Designing a nanobody against a Paenibacillus thiaminolyticus permease

The target was a permease from Paenibacillus thiaminolyticus, possibly just one domain of it: MSISKTEPEEIEIYNVNSMSMNSGEEDRLLVVLTEPIHLRTIDEAISSARPVEGVAKVAQPHFRIHYNNTNYYVWLSKDEQYGAFMNADQSHTLYSLSDRSINQLQELFNDLHLWREPAGSGTGGGS

The starting nanobody, numbered sequentially like the target, was: QVQLQESGGGLVQPGGSLRLSCAASGTIVNFLGVGWYRQAPGKERELVASISFYGNPKYAESVEGRFTISRDNVKNTLYLQMNSLKPEDTAMYYCRDFLTQSWGQGTQVTVSS

Predicted starting complex, target first:
């Protein structure tokens, strides 16, 4: 029997709001995506990413994406040409998103209003 | 932990050039998402230029065509070549590694006649 996908494909995007990555239950669900275009965007982002050598410690991730029974911690900038992820269960390898996927995810996050905008002037979320 | 050290600032006349450097130390060997920001007195810090892991740059409109961001992954160093400097470019310049959210201490650029 080769039926390996019995659940509908969906993407859950969470804001990482905890002080620690191991407190994933404190993350807030921002959106659930099921549209094929969004699934392709995520699939392309993961498949086109390249592993980065020599990565030590990283800052708190900005988002957590649950997709295909896997949790990914994601660093994504609204304005900079920057994006990366790691598998939450295999946190020894960081992947850099392709430039195309960074642009596509930035547009997706813009369209869905997923950026965490501070009320008033912010100094910790980028300016 | 990444520690960032900017250098290369100074006083120059309008039309002059400066090259800023940002050296990274610690356990990270490669920049993943890095950029230059600047802050003039009484103004908000603004993104000047960023460069992706793959080497593709992005610039603020006010500096496009005059500034060039680059990096040297062997030396673990980020550069900002600033040409055709204007008095409005006067600011404290900071490098940032977005992955670690690290900032340097800044280097002052002053453009005046």
């Amino acid at each position: 029997m080769s039926i390996s996908k019995t659940e509908p494909e969906e993407i859950e995007i969470y804001n990482v709001n905890s002080m620690s990555m191991n407190s994933g239950e404190e993350d807030r669900l921002l959106v659930v995506l099921t549209e094929p275009i969004h699934l392709r965007t995520i699939d392309e982002a993961i498949s086109s990413a390249r592993p980065v050598e020599g990565v030590a410690k990283v800052a708190q991730p900005h988002f957590r994406i649950h997709y295909n029974n896997t949790n990914y911690y994601v660093w994504l900038s609204k304005d900079e040409q920057y994006g990366a992820f790691m598998n939450a269960d295999q946190s020894h390898t960081l992947y850099s998103l392709s430039d195309r996927s960074i642009n596509q995810l930035q547009e997706l996050f813009n369209d869905l209003h997923l950026w965490r905008e501070p009320a008033g002037s912010g100094t910790g979320g980028g300016s | 932990q990444v520690q960032l050290q900017e250098s290369g600032g100074g006083l120059v006349q309008p039309g002059g050039s400066l090259r800023l450097s940002c050296a990274a130390s610690g356990t990270i060997v490669n920049f993943l998402g890095v950029g230059w920001y600047r802050q003039a007195p009484g103004k908000e810090r603004e993104l000047v230029a960023s460069i992706s892991f793959y080497g593709n740059p992005k610039y603020a409109e006010s500096v496009e065509g005059r500034f060039t961001i680059s990096r040297d992954n062997v030396k673990n160093t980020l550069y900002l070549q600033m040409n055709s400097l204007k008095p409005e470019d006067t600011a404290m310049y900071y490098c940032r590694d977005f992955l670690t959210q690290s900032w340097g201490q800044g280097t002052q650029v002053t453009v005046s006649s």

All structures and affinity changes here are computed predictions, with no experimental measurements behind them.

The first candidate, N56->D in the nanobody's CDR2, was expected to reduce affinity. The asparagine had rested against target D99 and hydrogen-bonded to it. Aspartate stayed beside D99 and also touched target Q81, but it lost the hydrogen bond and brought two negative charges together, a likely reason for the setback. The starting design remained the parent sequence.

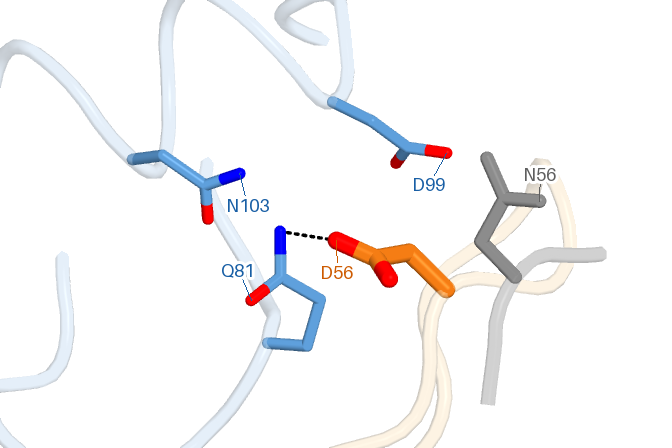
N56->D is shown near target Q81, D99 and N103, with the old side chain in gray, the new one in orange and the target's residues in blue. In every panel, a dashed line is a polar contact in that particular model; only those that persist from model to model count as bonds in the text.

With I28->V + L32->S, both in CDR1, predicted affinity was essentially unchanged, and the pair was not kept. Position 28 only grazed the target with either side chain. L32 had lain against target V52, Y82 and L94, whereas serine merely brushed V52 and Y82. Giving up that hydrophobic contact at no net cost suggested that leucine was not essential there.

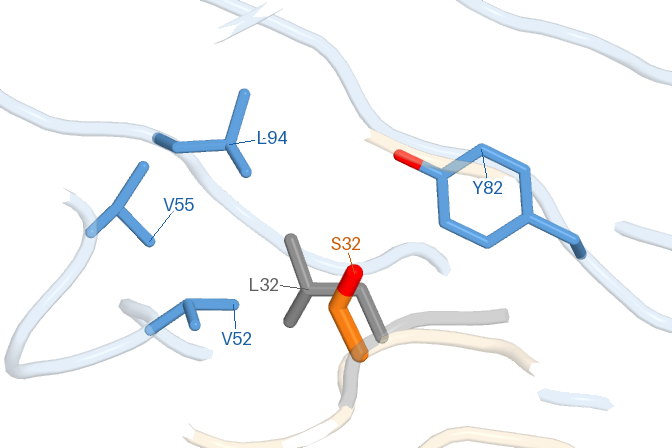
L32->S is shown with target V52, V55, Y82 and L94.

L32->V on its own was expected to enhance affinity. Valine kept the contact with target V52 but no longer reached Y82 or L94. Elsewhere, nanobody L99 lost its contact with target Y82, and nanobody R96 gained a salt bridge to target E80. A shorter side chain that was still hydrophobic may have let the loops settle more comfortably. This candidate became the parent sequence.

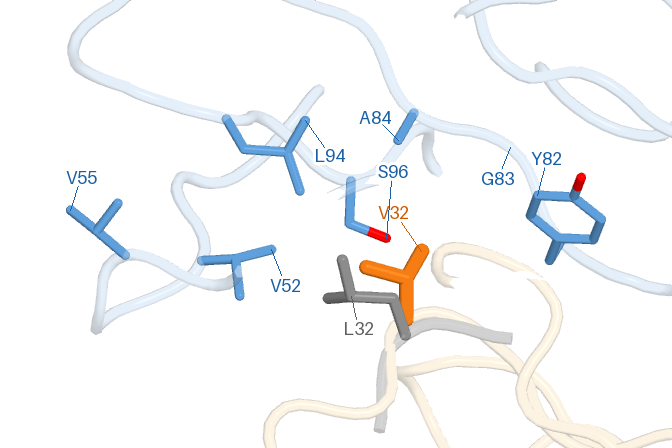
L32->V is shown among target V52, V55, Y82 and L94.

N30->R + F98->K was expected to reduce affinity sharply, and no reliable bound arrangement emerged. In the parent sequence, N30 in CDR1 had skimmed the target's V52–G54 loop, while F98 in CDR3 had leaned on target E80 and Y82. Lysine might seem a natural partner for E80, but it cannot offer Y82 an aromatic face. Either swap could have done the damage, and both were dropped.

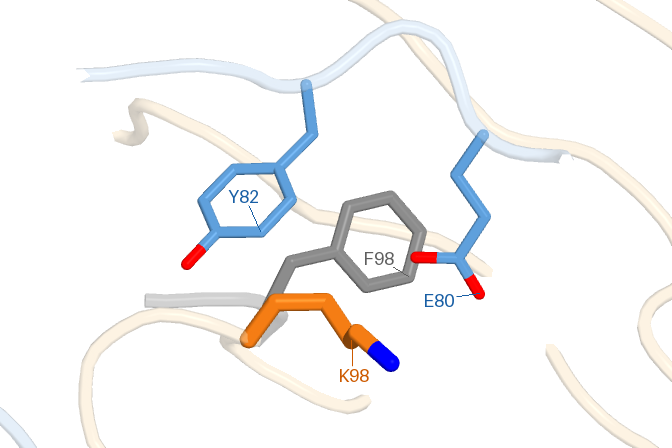
F98->K is shown beside target E80 and Y82.

For Y54->W + T100->A, the prediction was reduced affinity. At the CDR2 position, tryptophan covered the same target residues as tyrosine, R50, L97, S98 and D99, but lost the hydrogen bond to the backbone of target S96. Position 100 in CDR3 remained at the fringe of target K57 and A59, and nanobody V32 gained contact with target Y82. The missing hydrogen bond was a plausible cause, though the alanine may also have contributed.

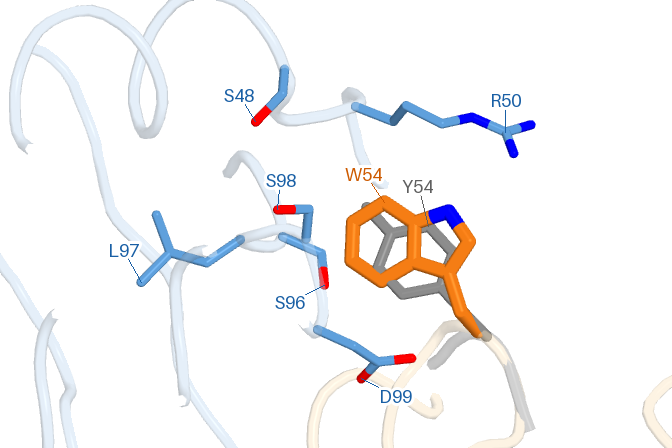
Y54->W is shown with target R50, S96, L97, S98 and D99.

A large loss of affinity was expected from G33->R in CDR1. The glycine had sat just within reach of target Y82, and with arginine the complex could not be modelled with confidence. Acidic target residues lay nearby, but there was probably no room for so long a side chain. Glycine may also have allowed a backbone shape that the loop needed.

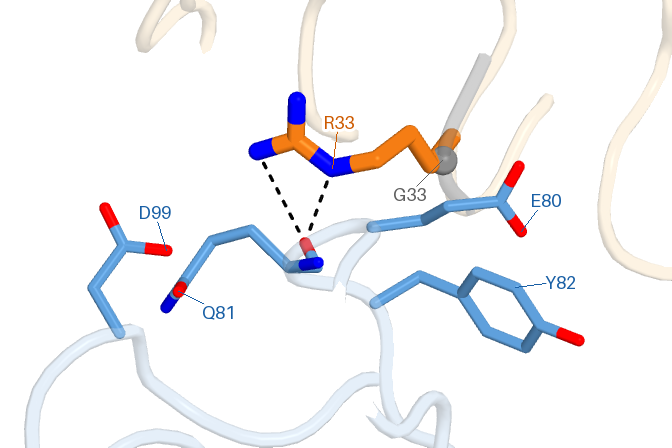
G33->R is shown near target E80, Q81, Y82 and D99.

The CDR2 pair S52->D + F53->I was expected to reduce affinity greatly, and it too gave no dependable complex. Nanobody S52 had nestled against target Q81 and hydrogen-bonded to target D99, while F53 had covered target V52 and S96. Aspartate would put a negative charge beside D99, and isoleucine would replace a flat ring with a branched chain. Their separate effects could not be told apart.

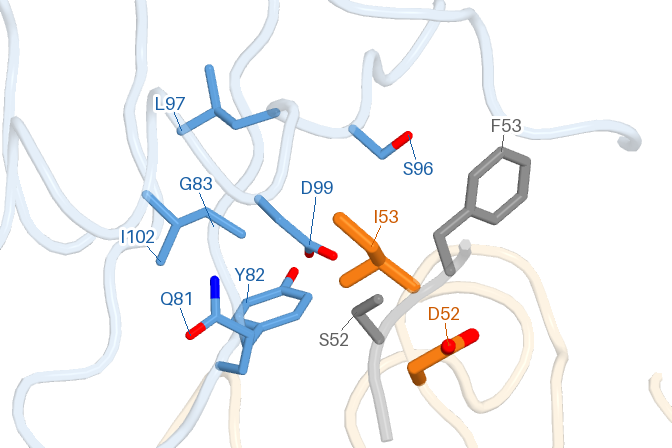
S52->D + F53->I is shown with target Q81, Y82, S96 and D99.

S52->N alone lowered the expected affinity. Asparagine preserved the hydrogen bond to target D99 but lost the close fit against target Q81, and nearby nanobody S50 ceased to lie against target E80. A hydrogen bond was evidently not enough, perhaps because the larger amide nudged this part of CDR2 away from the surface.

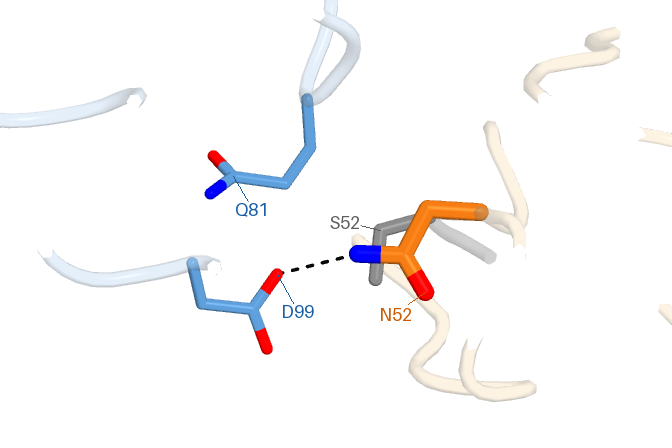
S52->N is shown with target Q81 and D99.

In CDR3, L99->Y + Q101->I was expected to reduce affinity severely. The leucine had occupied a hydrophobic patch formed by target V58, W75 and L94. Tyrosine retained only L94 from that patch, along with the main-chain hydrogen bond to target A59. Isoleucine at 101 still touched A59 but could not reproduce glutamine's hydrogen bond to target H62, and nanobody F98 traded target E80 for W75. Poor fit of the tyrosine ring and the lost polar contact were both possible explanations.

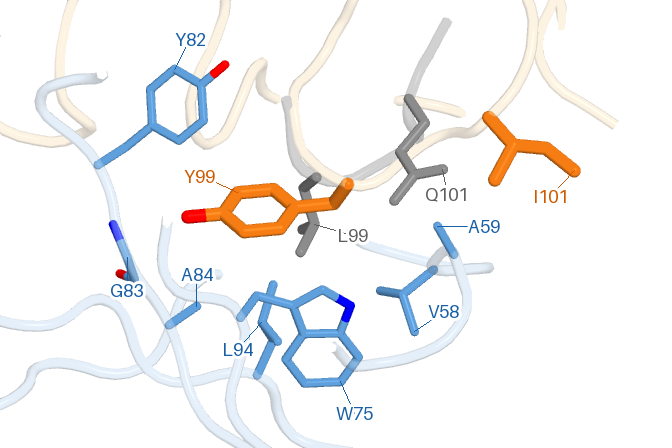
L99->Y + Q101->I is shown with target V58, A59, W75 and L94.

L99->K was expected to leave affinity about where it was. Lysine kept the backbone bond to target A59 and the contacts with V58 and L94, exchanging W75 for V55, while nanobody V32 picked up target Y82. Its flexible hydrocarbon stem could presumably stand in for leucine despite the charged tip. With no advantage predicted, the parent sequence kept L99.

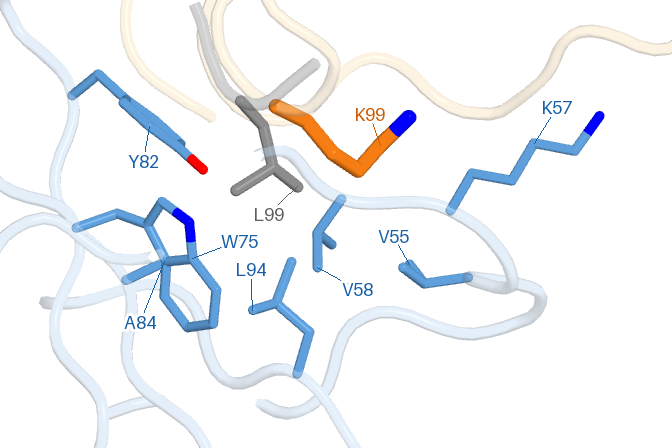
L99->K is shown among target V55, V58, W75 and L94.

Reduced affinity was predicted for F53->S. Serine made a hydrogen bond to target S96, but the ring's coverage of target V52 and S96 disappeared. Nanobody V32 and L99 both gained contact with target Y82, which did not make up the difference. This spot seemed to value a broad nonpolar surface above an added hydrogen bond.

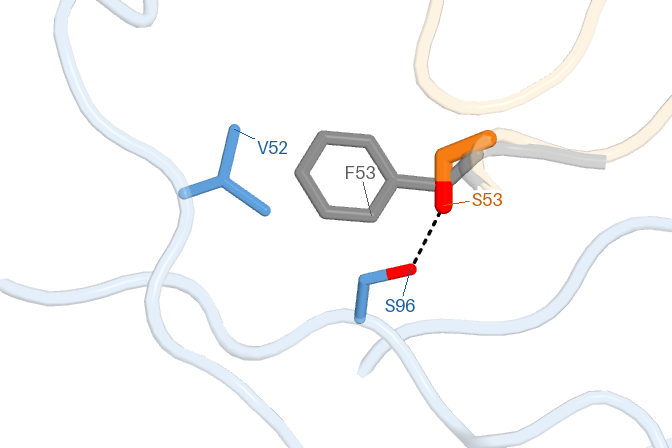
F53->S is shown with target V52 and S96.

The candidate carrying N30->S + F53->A was also expected to reduce affinity. Serine at 30 made only glancing contact with target V52, and alanine at 53 scarcely reached target S96. Nanobody F98 gained target S77, but the salt bridge from nanobody R96 to target E80 was lost. Removal of the phenyl ring was the likelier cause, given the result with F53->S, although this pair did not isolate it.

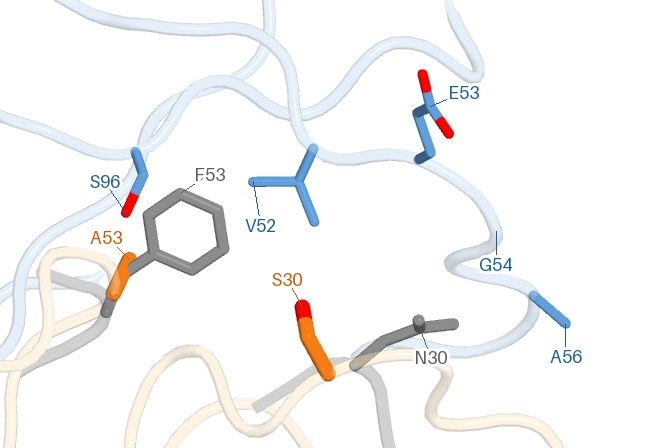
N30->S + F53->A is shown near target V52, E53, G54 and S96.

S52->T + Y54->P brought a steep fall in expected affinity, with no trustworthy binding mode. Threonine retained a hydroxyl but added a methyl group where serine had fitted against target Q81 and D99. Proline removed the ring that had spanned target R50 and L97–D99, along with its bond to the S96 backbone, and would also constrain CDR2. Either change might have been enough to unseat the loop.

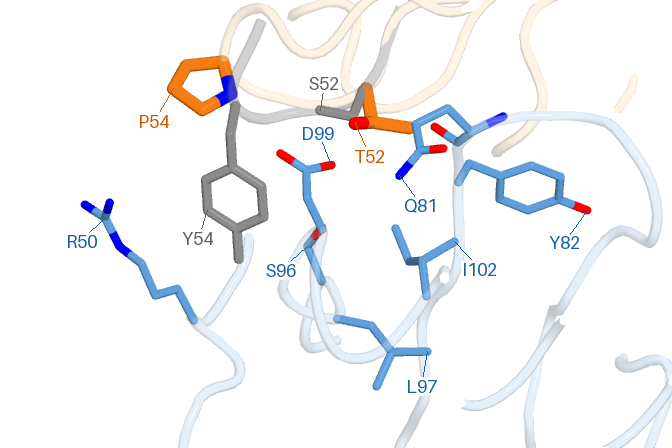
S52->T + Y54->P is shown laid onto the parent sequence's pose, with target R50, Q81, S96, L97 and D99.

S52->G was expected to reduce affinity by a wide margin. Without a side chain, the position lost its hydrogen bond to target D99 and hardly met target Q81. Nanobody Y54 also slipped off target L97. The serine therefore appeared to hold its neighbours in place as well as making its own contacts, and glycine's flexibility may have loosened the loop further.

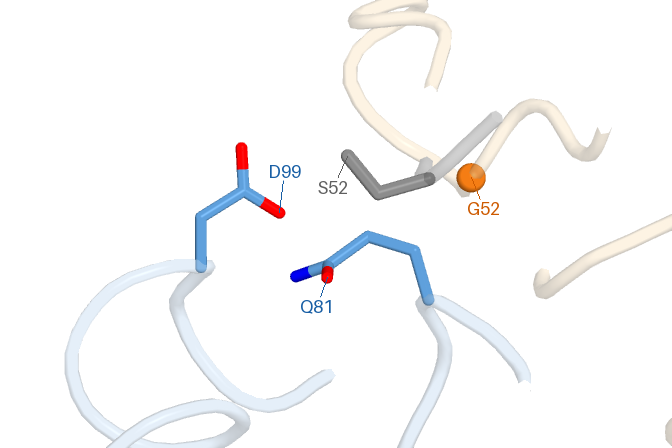
S52->G is shown with target Q81 and D99.

Y54->Q + R96->H was expected to lower affinity. Glutamine only skirted the target surface that tyrosine had covered, from R50 to the S96–D99 stretch, and made no bond to the S96 backbone. Histidine in CDR3, shorter than arginine and mostly uncharged, gave up the salt bridge to target E80. Nanobody F98 acquired contacts with target W75, L76 and S77, but these apparently could not offset the combined losses.

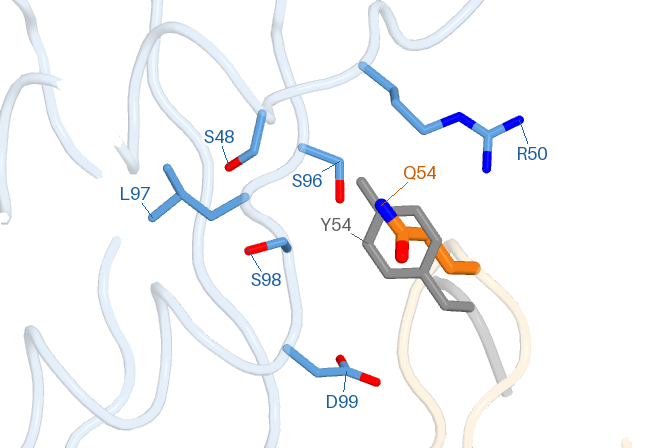
Y54->Q is shown with target R50, S96, L97, S98 and D99.

With T100->V, the expectation was again reduced affinity. Threonine had only lightly touched target K57 and A59, and valine, nearly identical in shape, just brushed A59. So small a change in contacts did not explain the result. The hydroxyl may have suited a solvent-exposed position or helped shape CDR3.

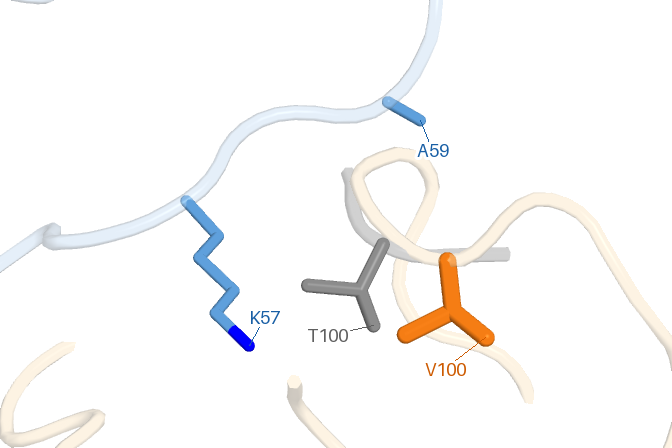
T100->V is shown beside target K57 and A59.

Combining S52->N + F53->S was expected to reduce affinity drastically, a bigger drop than either swap had produced alone. Both new residues made hydrogen bonds, asparagine to target D99 and serine to target S96, and nanobody F98 gained target W75, L76 and S77. However, the pair no longer fitted closely against target Q81 and V52. The two penalties seemed to accumulate, with polar contacts unable to replace that fit.

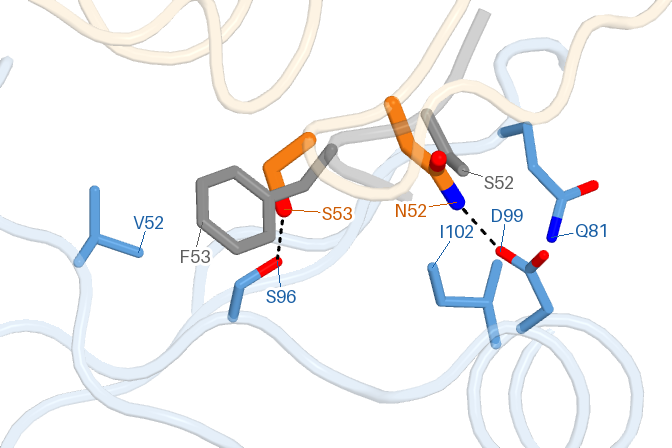
S52->N + F53->S is shown with target V52, Q81, S96 and D99.

For S52->V, a major reduction in affinity was expected, and the nanobody could not be placed on the target with any confidence. Valine has no hydroxyl to offer target D99, and its branched side chain would probably crowd target Q81. Together with the glycine and asparagine results, this pointed to a site that needed both serine's small size and its hydrogen bond.

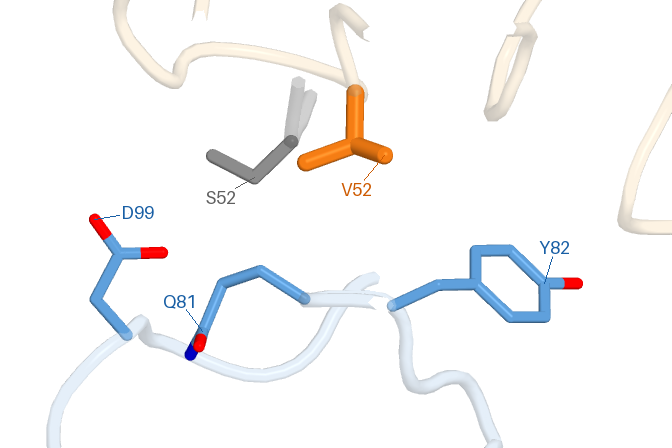
S52->V is shown near target Q81, Y82 and D99.

N30->S + N56->E was expected to enhance affinity. Where N30 had only skimmed the target, serine now hydrogen-bonded to the backbone of target E53 and lay against V55, contacts it had not made when paired with F53->A. Glutamate at 56 touched target Q81 and D99, but lost asparagine's hydrogen bond and placed like charges close together, much as aspartate had. The serine contacts may have outweighed that repulsion, or the longer glutamate may have accommodated it better. Neither swap was tested alone, so the gain belonged to the pair, and both were kept.

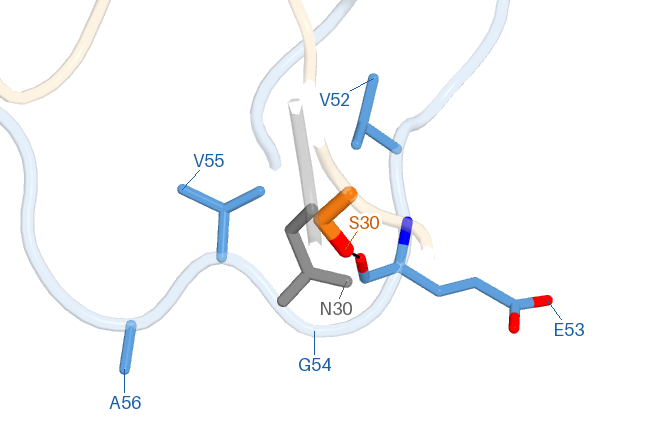
N30->S is shown with target V52, E53, G54 and V55.

The best design thus carried N30->S + L32->V + N56->E. It was expected to enhance affinity greatly over the starting nanobody, although its modelled interface was only moderately confident. Its sequence was: QVQLQESGGGLVQPGGSLRLSCAASGTIVSFVGVGWYRQAPGKERELVASISFYGEPKYAESVEGRFTISRDNVKNTLYLQMNSLKPEDTAMYYCRDFLTQSWGQGTQVTVSS

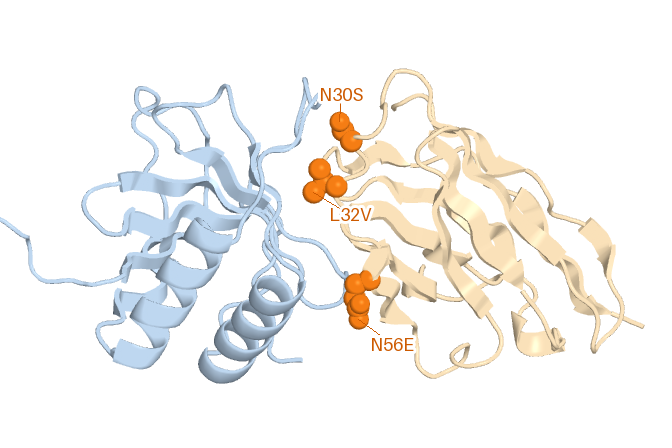
The whole final complex is shown with the target in pale blue, the nanobody in pale orange and the side chains that differ from the start as orange spheres.

For this target, the predictions favored a closely fitting CDR2. Nanobody position 52 called for serine, small enough to sit against target Q81 while bonding to D99. Position 53 did best with phenylalanine over target V52 and S96, and position 54 with tyrosine, spanning target R50 and L97–D99 and bonding to the S96 backbone. Nanobody Y37, L47, S50 and K58 also met the target's D79–Q81 loop, though they were never varied.

In CDR3, the favored designs kept nanobody F98 against target E80 and Y82, and Q101 beside target A59, but both were changed only in pairs. Position 99 suited a flexible aliphatic chain over target V58 and L94, either leucine or lysine, with its backbone bonded to A59. Threonine was preferred at 100. The salt bridge from nanobody R96 to target E80 was absent from the final model, so it did not appear essential. In CDR1, the predictions favored a compact valine at 32 against target V52, glycine at 33, and serine at 30 when accompanied by glutamate at 56.

The predictions argued against a long side chain at nanobody position 33, any of the tested replacements for S52, and trading the rings at 53 and 54 for smaller residues, even when a new hydrogen bond resulted. Negative charge near target D99 called for caution, since aspartate at 56 was unfavorable alone and glutamate there was supported only as part of a pair.